# Designing a minibinder for a Saccharophagus degradans response regulator receiver

Target: MYTIPDVTQPSAGPIPILIAEDDDDDRLLMQHVFERVFSLSRMHFVEDGQEVLDYLMGQGAYAESSLLEPKLIILDLNMPIISGKDVLLALKANAKYCHIPVVIYSTSDAKADIRWCYTNGAAGYIVKPASIQAMETALMTLGVYWGDLVRLP

Starting binder: MMEEIVKKVKELFPDYEIFEQPSLKTKEDEKGIYPYIKLSIFIENDKGALLLTIKMNEDSIEIKVRQ

Structure prediction before any mutation:
Amino acid sequence: MYTIPDVTQPSAGPIPILIAEDDDDDRLLMQHVFERVFSLSRMHFVEDGQEVLDYLMGQGAYAESSLLEPKLIILDLNMPIISGKDVLLALKANAKYCHIPVVIYSTSDAKADIRWCYTNGAAGYIVKPASIQAMETALMTLGVYWGDLVRLP
Amino acid sequence: MMEEIVKKVKELFPDYEIFEQPSLKTKEDEKGIYPYIKLSIFIENDKGALLLTIKMNEDSIEIKVRQ
């Protein structure tokens, strides 16, 4: 198990992260792991692809909200209403949002899905592990990489 | 009641850290909208992890384990 070093706090404040996952237990697991790396105030969870778009564009339930633009999007492919692939395409086709790294976190290990997502601008593709412990390890690694190691735009 | 469930889980898994998350949920089916309590319990150490999910209302208890 890796201990997350407390290297430096950015002077610009917390890094907003948008997480799209329709499975309630997977959302709870992501929150459980990520709050060891991020504060809860940095994370916003949505349950479908339409909600991702509504959040970014200030539409629907978010029409009267003053929300921080996310610096990272974690996206499941298999979501109701609008799929993760459709969301990825929409984000990368929009000049306002195409700079935001999108990391895929999905049960699909199909080579075609992986290749398609990278071809269309995904910053990473992580296949959900089968066990809870492996999922926690993968999510912790993801959190350390995107939260501590790399620079976000 | 949920505190007693968590206490028993701690007794059964003494070498594990236990993290519980209770929530009040609703379920909609053909007959209507029904409240239920969902208790999610993460049971973990450096060797393994489990997610125990307990859904309960007046009439039923459903238990699911993910390993």
């Amino acid at each position: 198990m890796y201990t997350i070093p407390d290297v430096t706090q950015p002077s610009a404040g917390p890094i907003p992260i948008l997480i799209a996952e329709d499975d309630d237990d997977d959302r709870l697991l992501m929150q459980h792991v990520f709050e060891r790396v991020f504060s809860l105030s940095r994370m916003h969870f949505v349950e479908d692809g339409q909600e991702v778009l509504d959040y970014l564009m200030g539409q629907g339930a978010y029409a009267e909200s003053s929300l921080l633009e996310p610096k990272l999007i974690i996206l499941d492919l298999n979501m109701p209403i609008i799929s993760g692939k459709d969301v990825l395409l929409a984000l990368k086709a929009n000049a306002k949002y195409c700079h935001i790294p999108v990391v895929i976190y999905s049960t699909s290990d199909a080579k075609a899905d992986i290749r398609w997502c990278y071809t269309n601008g995904a910053a990473g593709y992580i296949v959900k592990p089968a066990s809870i412990q492996a999922m926690e390890t993968a999510l912790m690694t993801l959190g350390v990489y995107w939260g501590d190691l790399v620079r976000l735009p | 009641m949920m505190e007693e469930i968590v206490k028993k889980v701690k007794e059964l898994f003494p070498d594990y850290e236990i993290f519980e998350q209770p929530s009040l949920k609703t379920k909609e089916d053909e007959k209507g909208i029904y409240p239920y309590i969902k208790l999610s319990i993460f049971i973990e150490n450096d060797k393994g992890a489990l997610l125990l999910t307990i859904k309960m209302n007046e009439d039923s208890i459903e238990i699911k384990v993910r390993q």

Every structure and binding outcome here is a computer prediction, not a laboratory measurement.

## The strands facing target D24 and L28

Q: Are Q to K at position 21 and G to E at position 48 an upgrade for predicted binding?

A: Yes, and both carry into the working design. On strand 1, K21 trades glutamine's packing on target L28 for a salt bridge to target E35. Position 48 still only grazes target Q133, which gains a backbone hydrogen bond from binder K47. Either edit could be responsible.

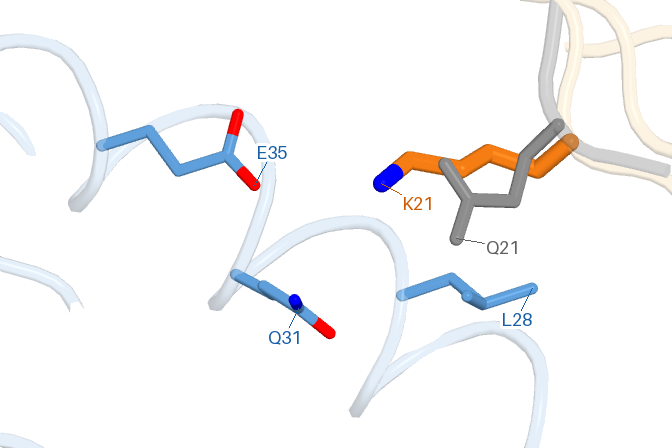
Q to K at position 21 near target L28, Q31 and E35, with the old side chain gray, the new orange and the target blue. Throughout, dashed lines are the polar contacts of just the one model drawn; the text counts only contacts that most of the models share.

Q: What is the predicted effect of S to Y at position 23, F to L at 42, E to T at 44 and L to F at 51?

A: Improvement, so all four stay. Y23 now packs on target D24 and hydrogen-bonds to its backbone. On strand 3, F51 adds target L28 and L29 to leucine's contacts with D25 and I132, while the smaller L42 on strand 2 gives up L28. T44 forfeits contacts with target H32 and R36 but replaces a like-charge encounter with target E136 by a hydrogen bond.

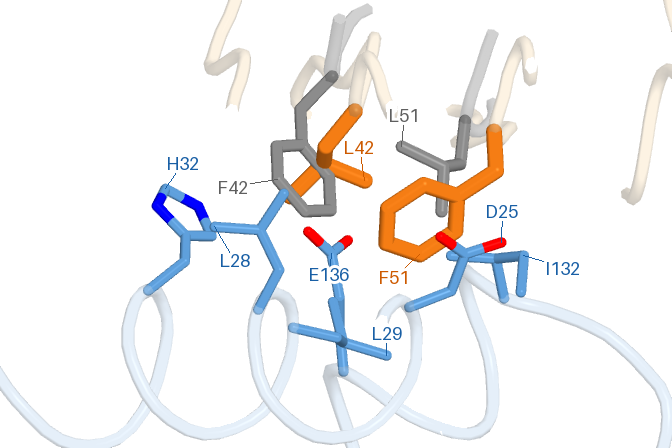
F to L at position 42 and L to F at 51, with target D25, L28, L29, H32, I132 and E136.

Q: Which is predicted to bind more tightly, the working design or a variant with K to R at position 21 and Y to E at 23?

A: The working design, by far. In it, K21 now rests on target L28 and Y23 on target D24, whereas the variant cannot be placed reliably. Glutamate may be repelled by D24, though that is only an inference.

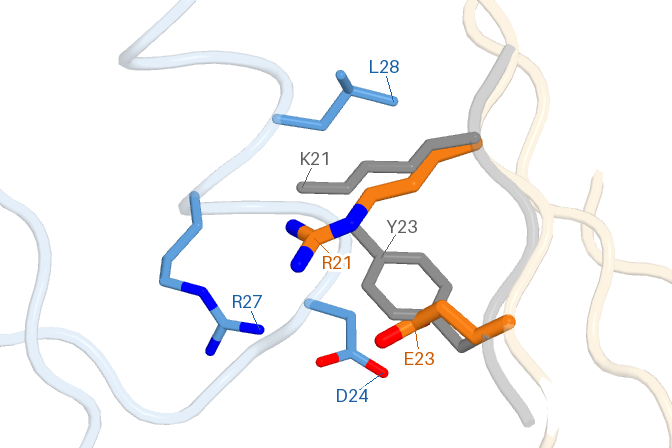
Y to E at position 23 and K to R at 21, laid onto the earlier pose beside target D24, R27 and L28.

Q: Do Y to S at position 23 and F to L at 51 upgrade predicted binding?

A: No, they are a downgrade. Serine only brushes target D24, and leucine loses target L28 and I132. Binder T44 and K47 also lose their hydrogen bonds, suggesting that one or both rings help seat the sheet.

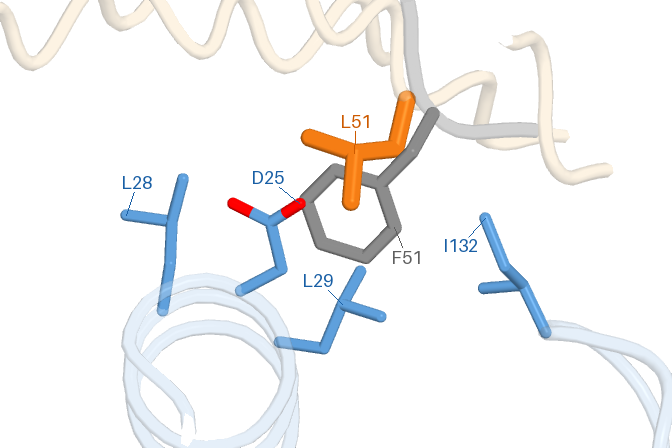
F to L at position 51, with target D25, L28, L29 and I132.

## The helix and the edge near target I132

Q: What verdict describes the predicted effect of K to E at position 27 and L to F at 50?

A: Improvement, and both are kept. The contacts do not explain it: position 27 has no stable partner, and either residue at 50 only skims target I132.

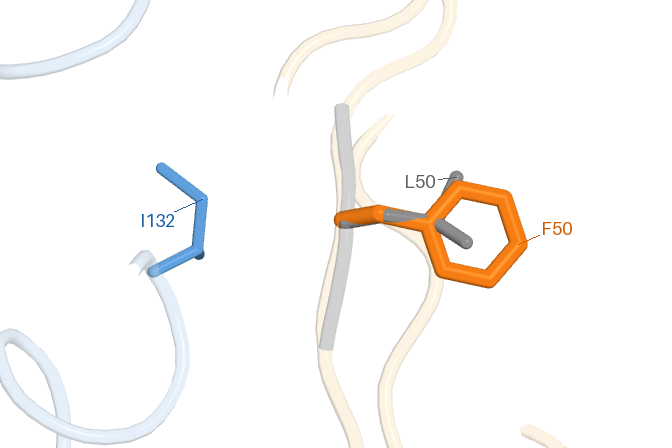
L to F at position 50, beside target I132.

Q: Which should bind more tightly, the working design or the variant with K to L at position 8?

A: Neither; they look equivalent, and K8 stays. Both side chains on this binder helix lack lasting contact with the target.

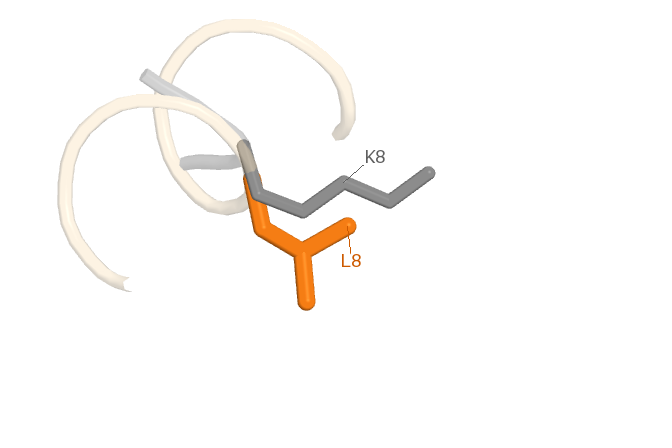
K to L at position 8, with no target residue close enough to draw.

Q: Is a variant with E to R at position 17, K to Q at 38, F to A at 50 and Q to K at 67 a predicted upgrade?

A: No, it is a large downgrade. R17 brings positive charge near target R36, and Q38 reduces a salt bridge with target D24 to a hydrogen bond. Both look costly, but neither is tested alone. Position 50 still grazes target I132, and 67 keeps its backbone bond there.

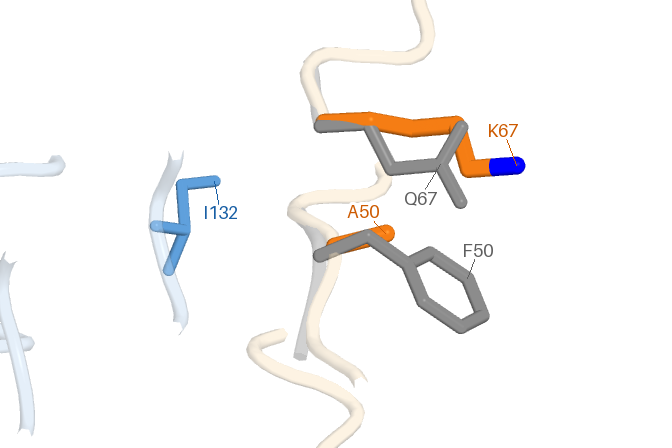
Q to K at position 67 and F to A at 50, beside target I132.

Q: How is binding predicted to respond to E to M at position 48, A to D at 49, F to R at 51 and Q to R at 67?

A: Decline, and a steep one. R51 retains only target I132 of the ring's four partners, probably because a charged group suits this greasy patch poorly. D49 hydrogen-bonds to the I132 backbone but leaves target Q133, while M48 and R67 make no lasting contact.

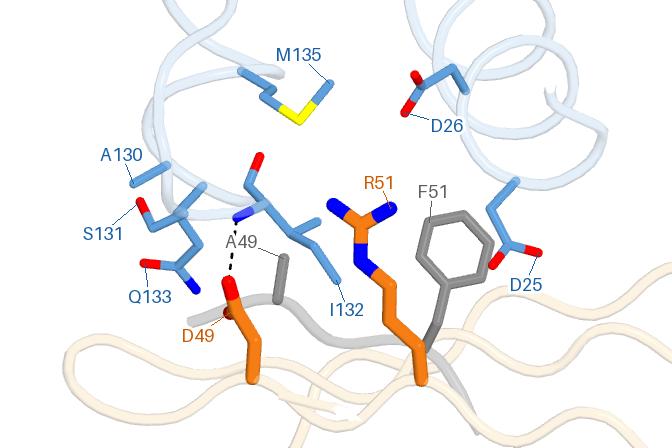
F to R at position 51 and A to D at 49, with target D25, D26, A130 to Q133 and M135.

## Strand 1 along the target helix

Q: Which has the tighter predicted binding, the working design or a variant with F to N at position 19, K to M at 21, Y to R at 23 and K to L at 47?

A: The working design. N19 loses the ring's packing on target H32. R23 gains salt bridges to target D24 and E47, but loses tyrosine's backbone bond and sits near the positive target R27. M21 packs on target D24 and L28, and binder L47 keeps its backbone bond. New salt bridges do not guarantee a net gain.

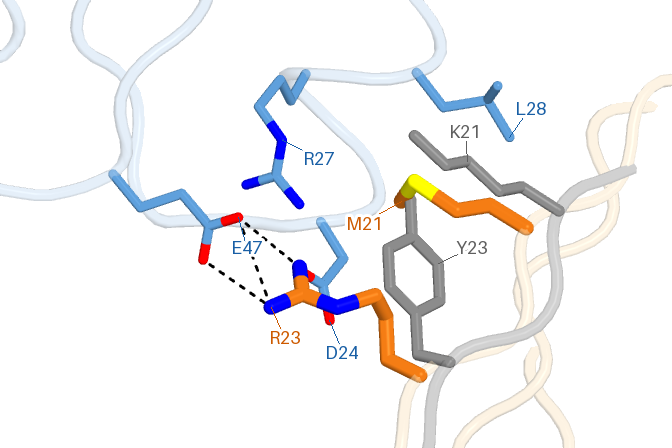
Y to R at position 23 and K to M at 21, with target D24, R27, L28 and E47.

Q: Is F to V at position 19 an upgrade for predicted binding?

A: Yes, and it joins the working design. Phenylalanine packs on target H32, whereas valine reaches both H32 and L28, and binder E17 now settles against H32 too. A compact, branched side chain suits a strand and may let it lie closer.

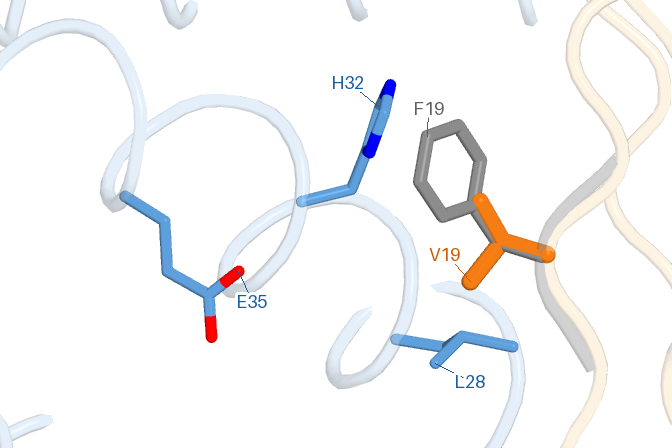
F to V at position 19, with target L28, H32 and E35.

## Around target D23 to D26 and I132

Q: What verdict fits the predicted effect of F to L at position 51 alone?

A: Decline, and a large one. Leucine keeps target D25 but loses L28, L29 and I132. Binder T44 lets go of target E136, and binder R66 of target D23. This isolated edit suggests that the broad ring anchors the interface by bridging two target helices.

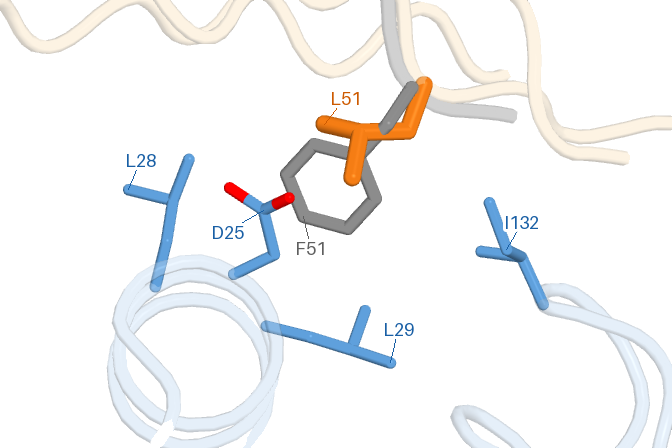
F to L at position 51 among target D25, L28, L29 and I132.

Q: Which is expected to bind more tightly, the working design or a variant with E to G at position 48 and R to E at 66?

A: The working design, by a wide margin. On strand 4, R66 forms salt bridges with target D23 and D26 and packs on I132. Glutamate loses all three and puts negative charge near target D25. Position 48 remains marginal, so the charge reversal is the likelier cause.

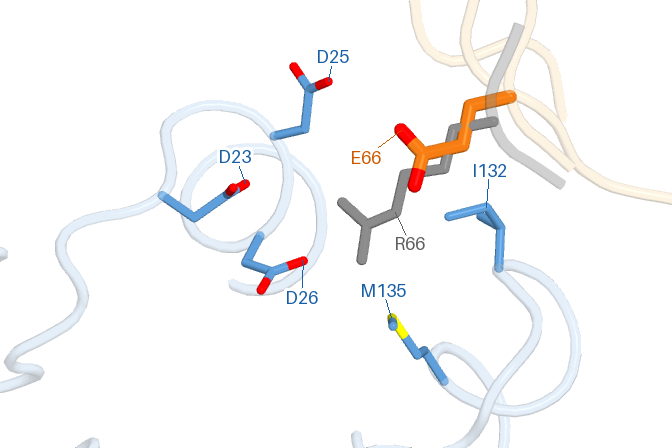
R to E at position 66, with target D23, D25, D26, I132 and M135.

Q: Do Y to S at position 23 and L to I at 24 upgrade predicted binding?

A: No, they are a severe downgrade. Serine again gives up tyrosine's hold on target D24, and binder E17, V19 and K21 lose packing contacts. Binder position 24 has no steady partner either way, which points toward Y23 as the strand's support.

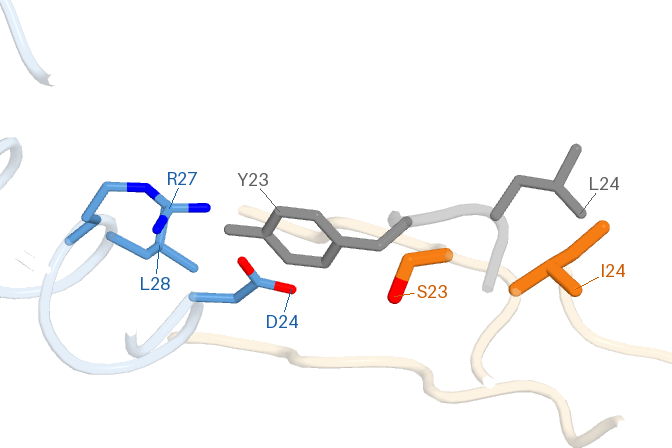
Y to S at position 23 and L to I at 24, with target D24, R27 and L28.

Q: What change in binding is predicted for Q to N at position 67?

A: None, so Q67 stays. The hydrogen bond to target I132 joins backbone to backbone, and shortening the side chain leaves it intact.

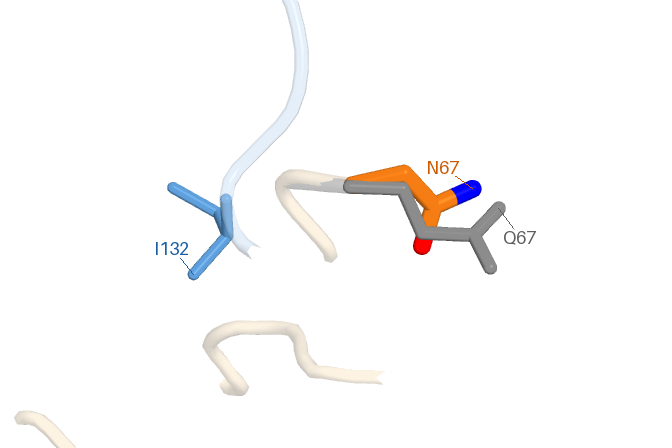
Q to N at position 67, beside target I132.

## The middle strands and the outlying residues

Q: Which should bind more tightly, the working design or a variant with A to F at position 49 and F to A at 50?

A: The working design, by a long way. Alanine at 49 fits against target I132 and Q133, while phenylalanine swaps Q133 for L29, and A50 loses touch. The binder shifts, breaking links to target D24, R36 and E136. The ring may be too bulky at 49.

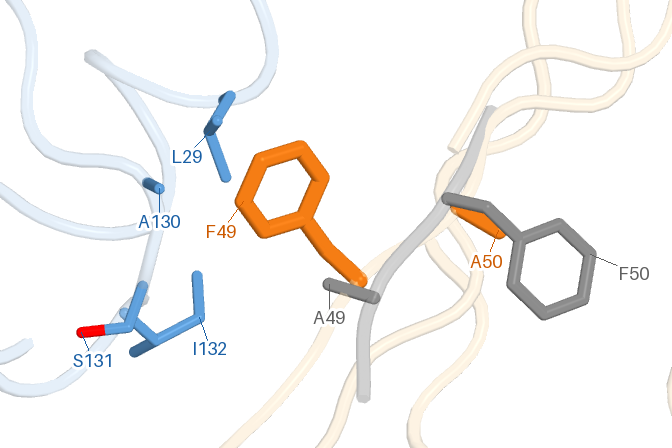
A to F at position 49 and F to A at 50, with the old binder laid onto the new pose near target L29 and A130 to I132.

Q: Are T to E at position 44 and F to T at 50 a predicted upgrade?

A: No, they are a major downgrade. E44 exchanges the hydrogen bond to target E136 for one to H32 and a salt bridge to R36, while binder E17 loses its packing on H32. T50 still skims target I132. Every variant that removes F50 fares badly, but always alongside other edits.

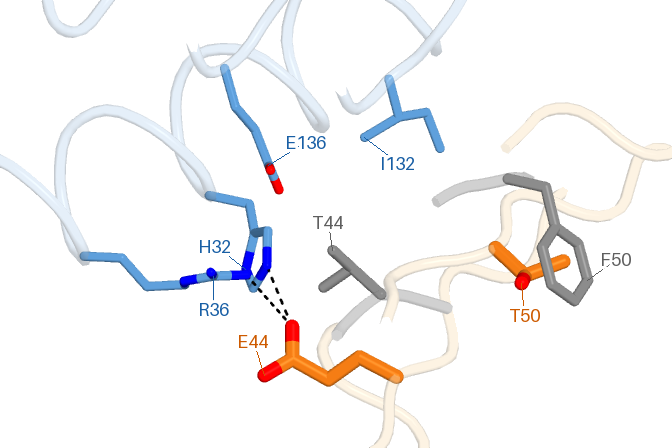
T to E at position 44 and F to T at 50, with target H32, R36, I132 and E136.

Q: What verdict captures the predicted effect of E to K at position 4, F to Y at 13, P to T at 22 and D to T at 29?

A: Decline, and a sharp one, with no dependable binding arrangement. None of these positions steadily touches the target in the working design, so contacts offer no explanation. The binder's own fold may be disturbed.

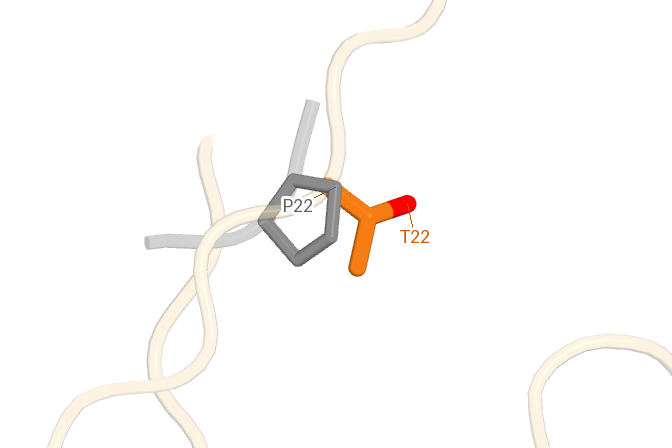
P to T at position 22, with no target residue close enough to draw.

## What this target wants

The best design is the one completed by F to V at position 19. It has a confidently modelled interface and is predicted to bind far better than the start.

Final binder: MMEEIVKKVKELFPDYEIVEKPYLKTEEDEKGIYPYIKLSILITNDKEAFFLTIKMNEDSIEIKVRQ

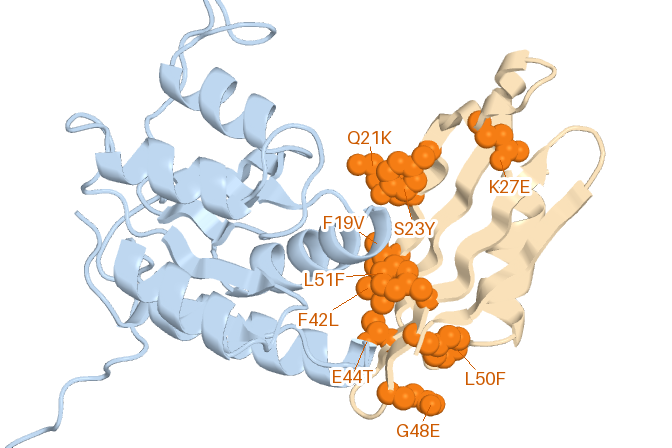
The final complex, with the target pale blue, the binder pale orange and side chains that differ from the start as orange spheres.

The predictions favor a hydrophobic center over target L28, L29, H32 and I132: a broad ring at binder position 51 and compact valine at 19 have the most direct support, with L42 and small A49 alongside. They also favor tyrosine at 23 against target D24, threonine at 44 toward target E136, and keeping F50, although its role is unexplained.

Around that center, they favor complementary charges: binder K25, K38 and R66 facing the acidic target stretch D23 to D26, and binder E17 facing target R36. Binder S40 and T53 add hydrogen bonds to target D25, while 47 and 67 contribute backbone bonds.

They disfavor shrinking or charging position 51 and, with less certainty because edits came together, acids at 23, 44 or 66, a positive charge at 17, serine at 23 and bulk at 49.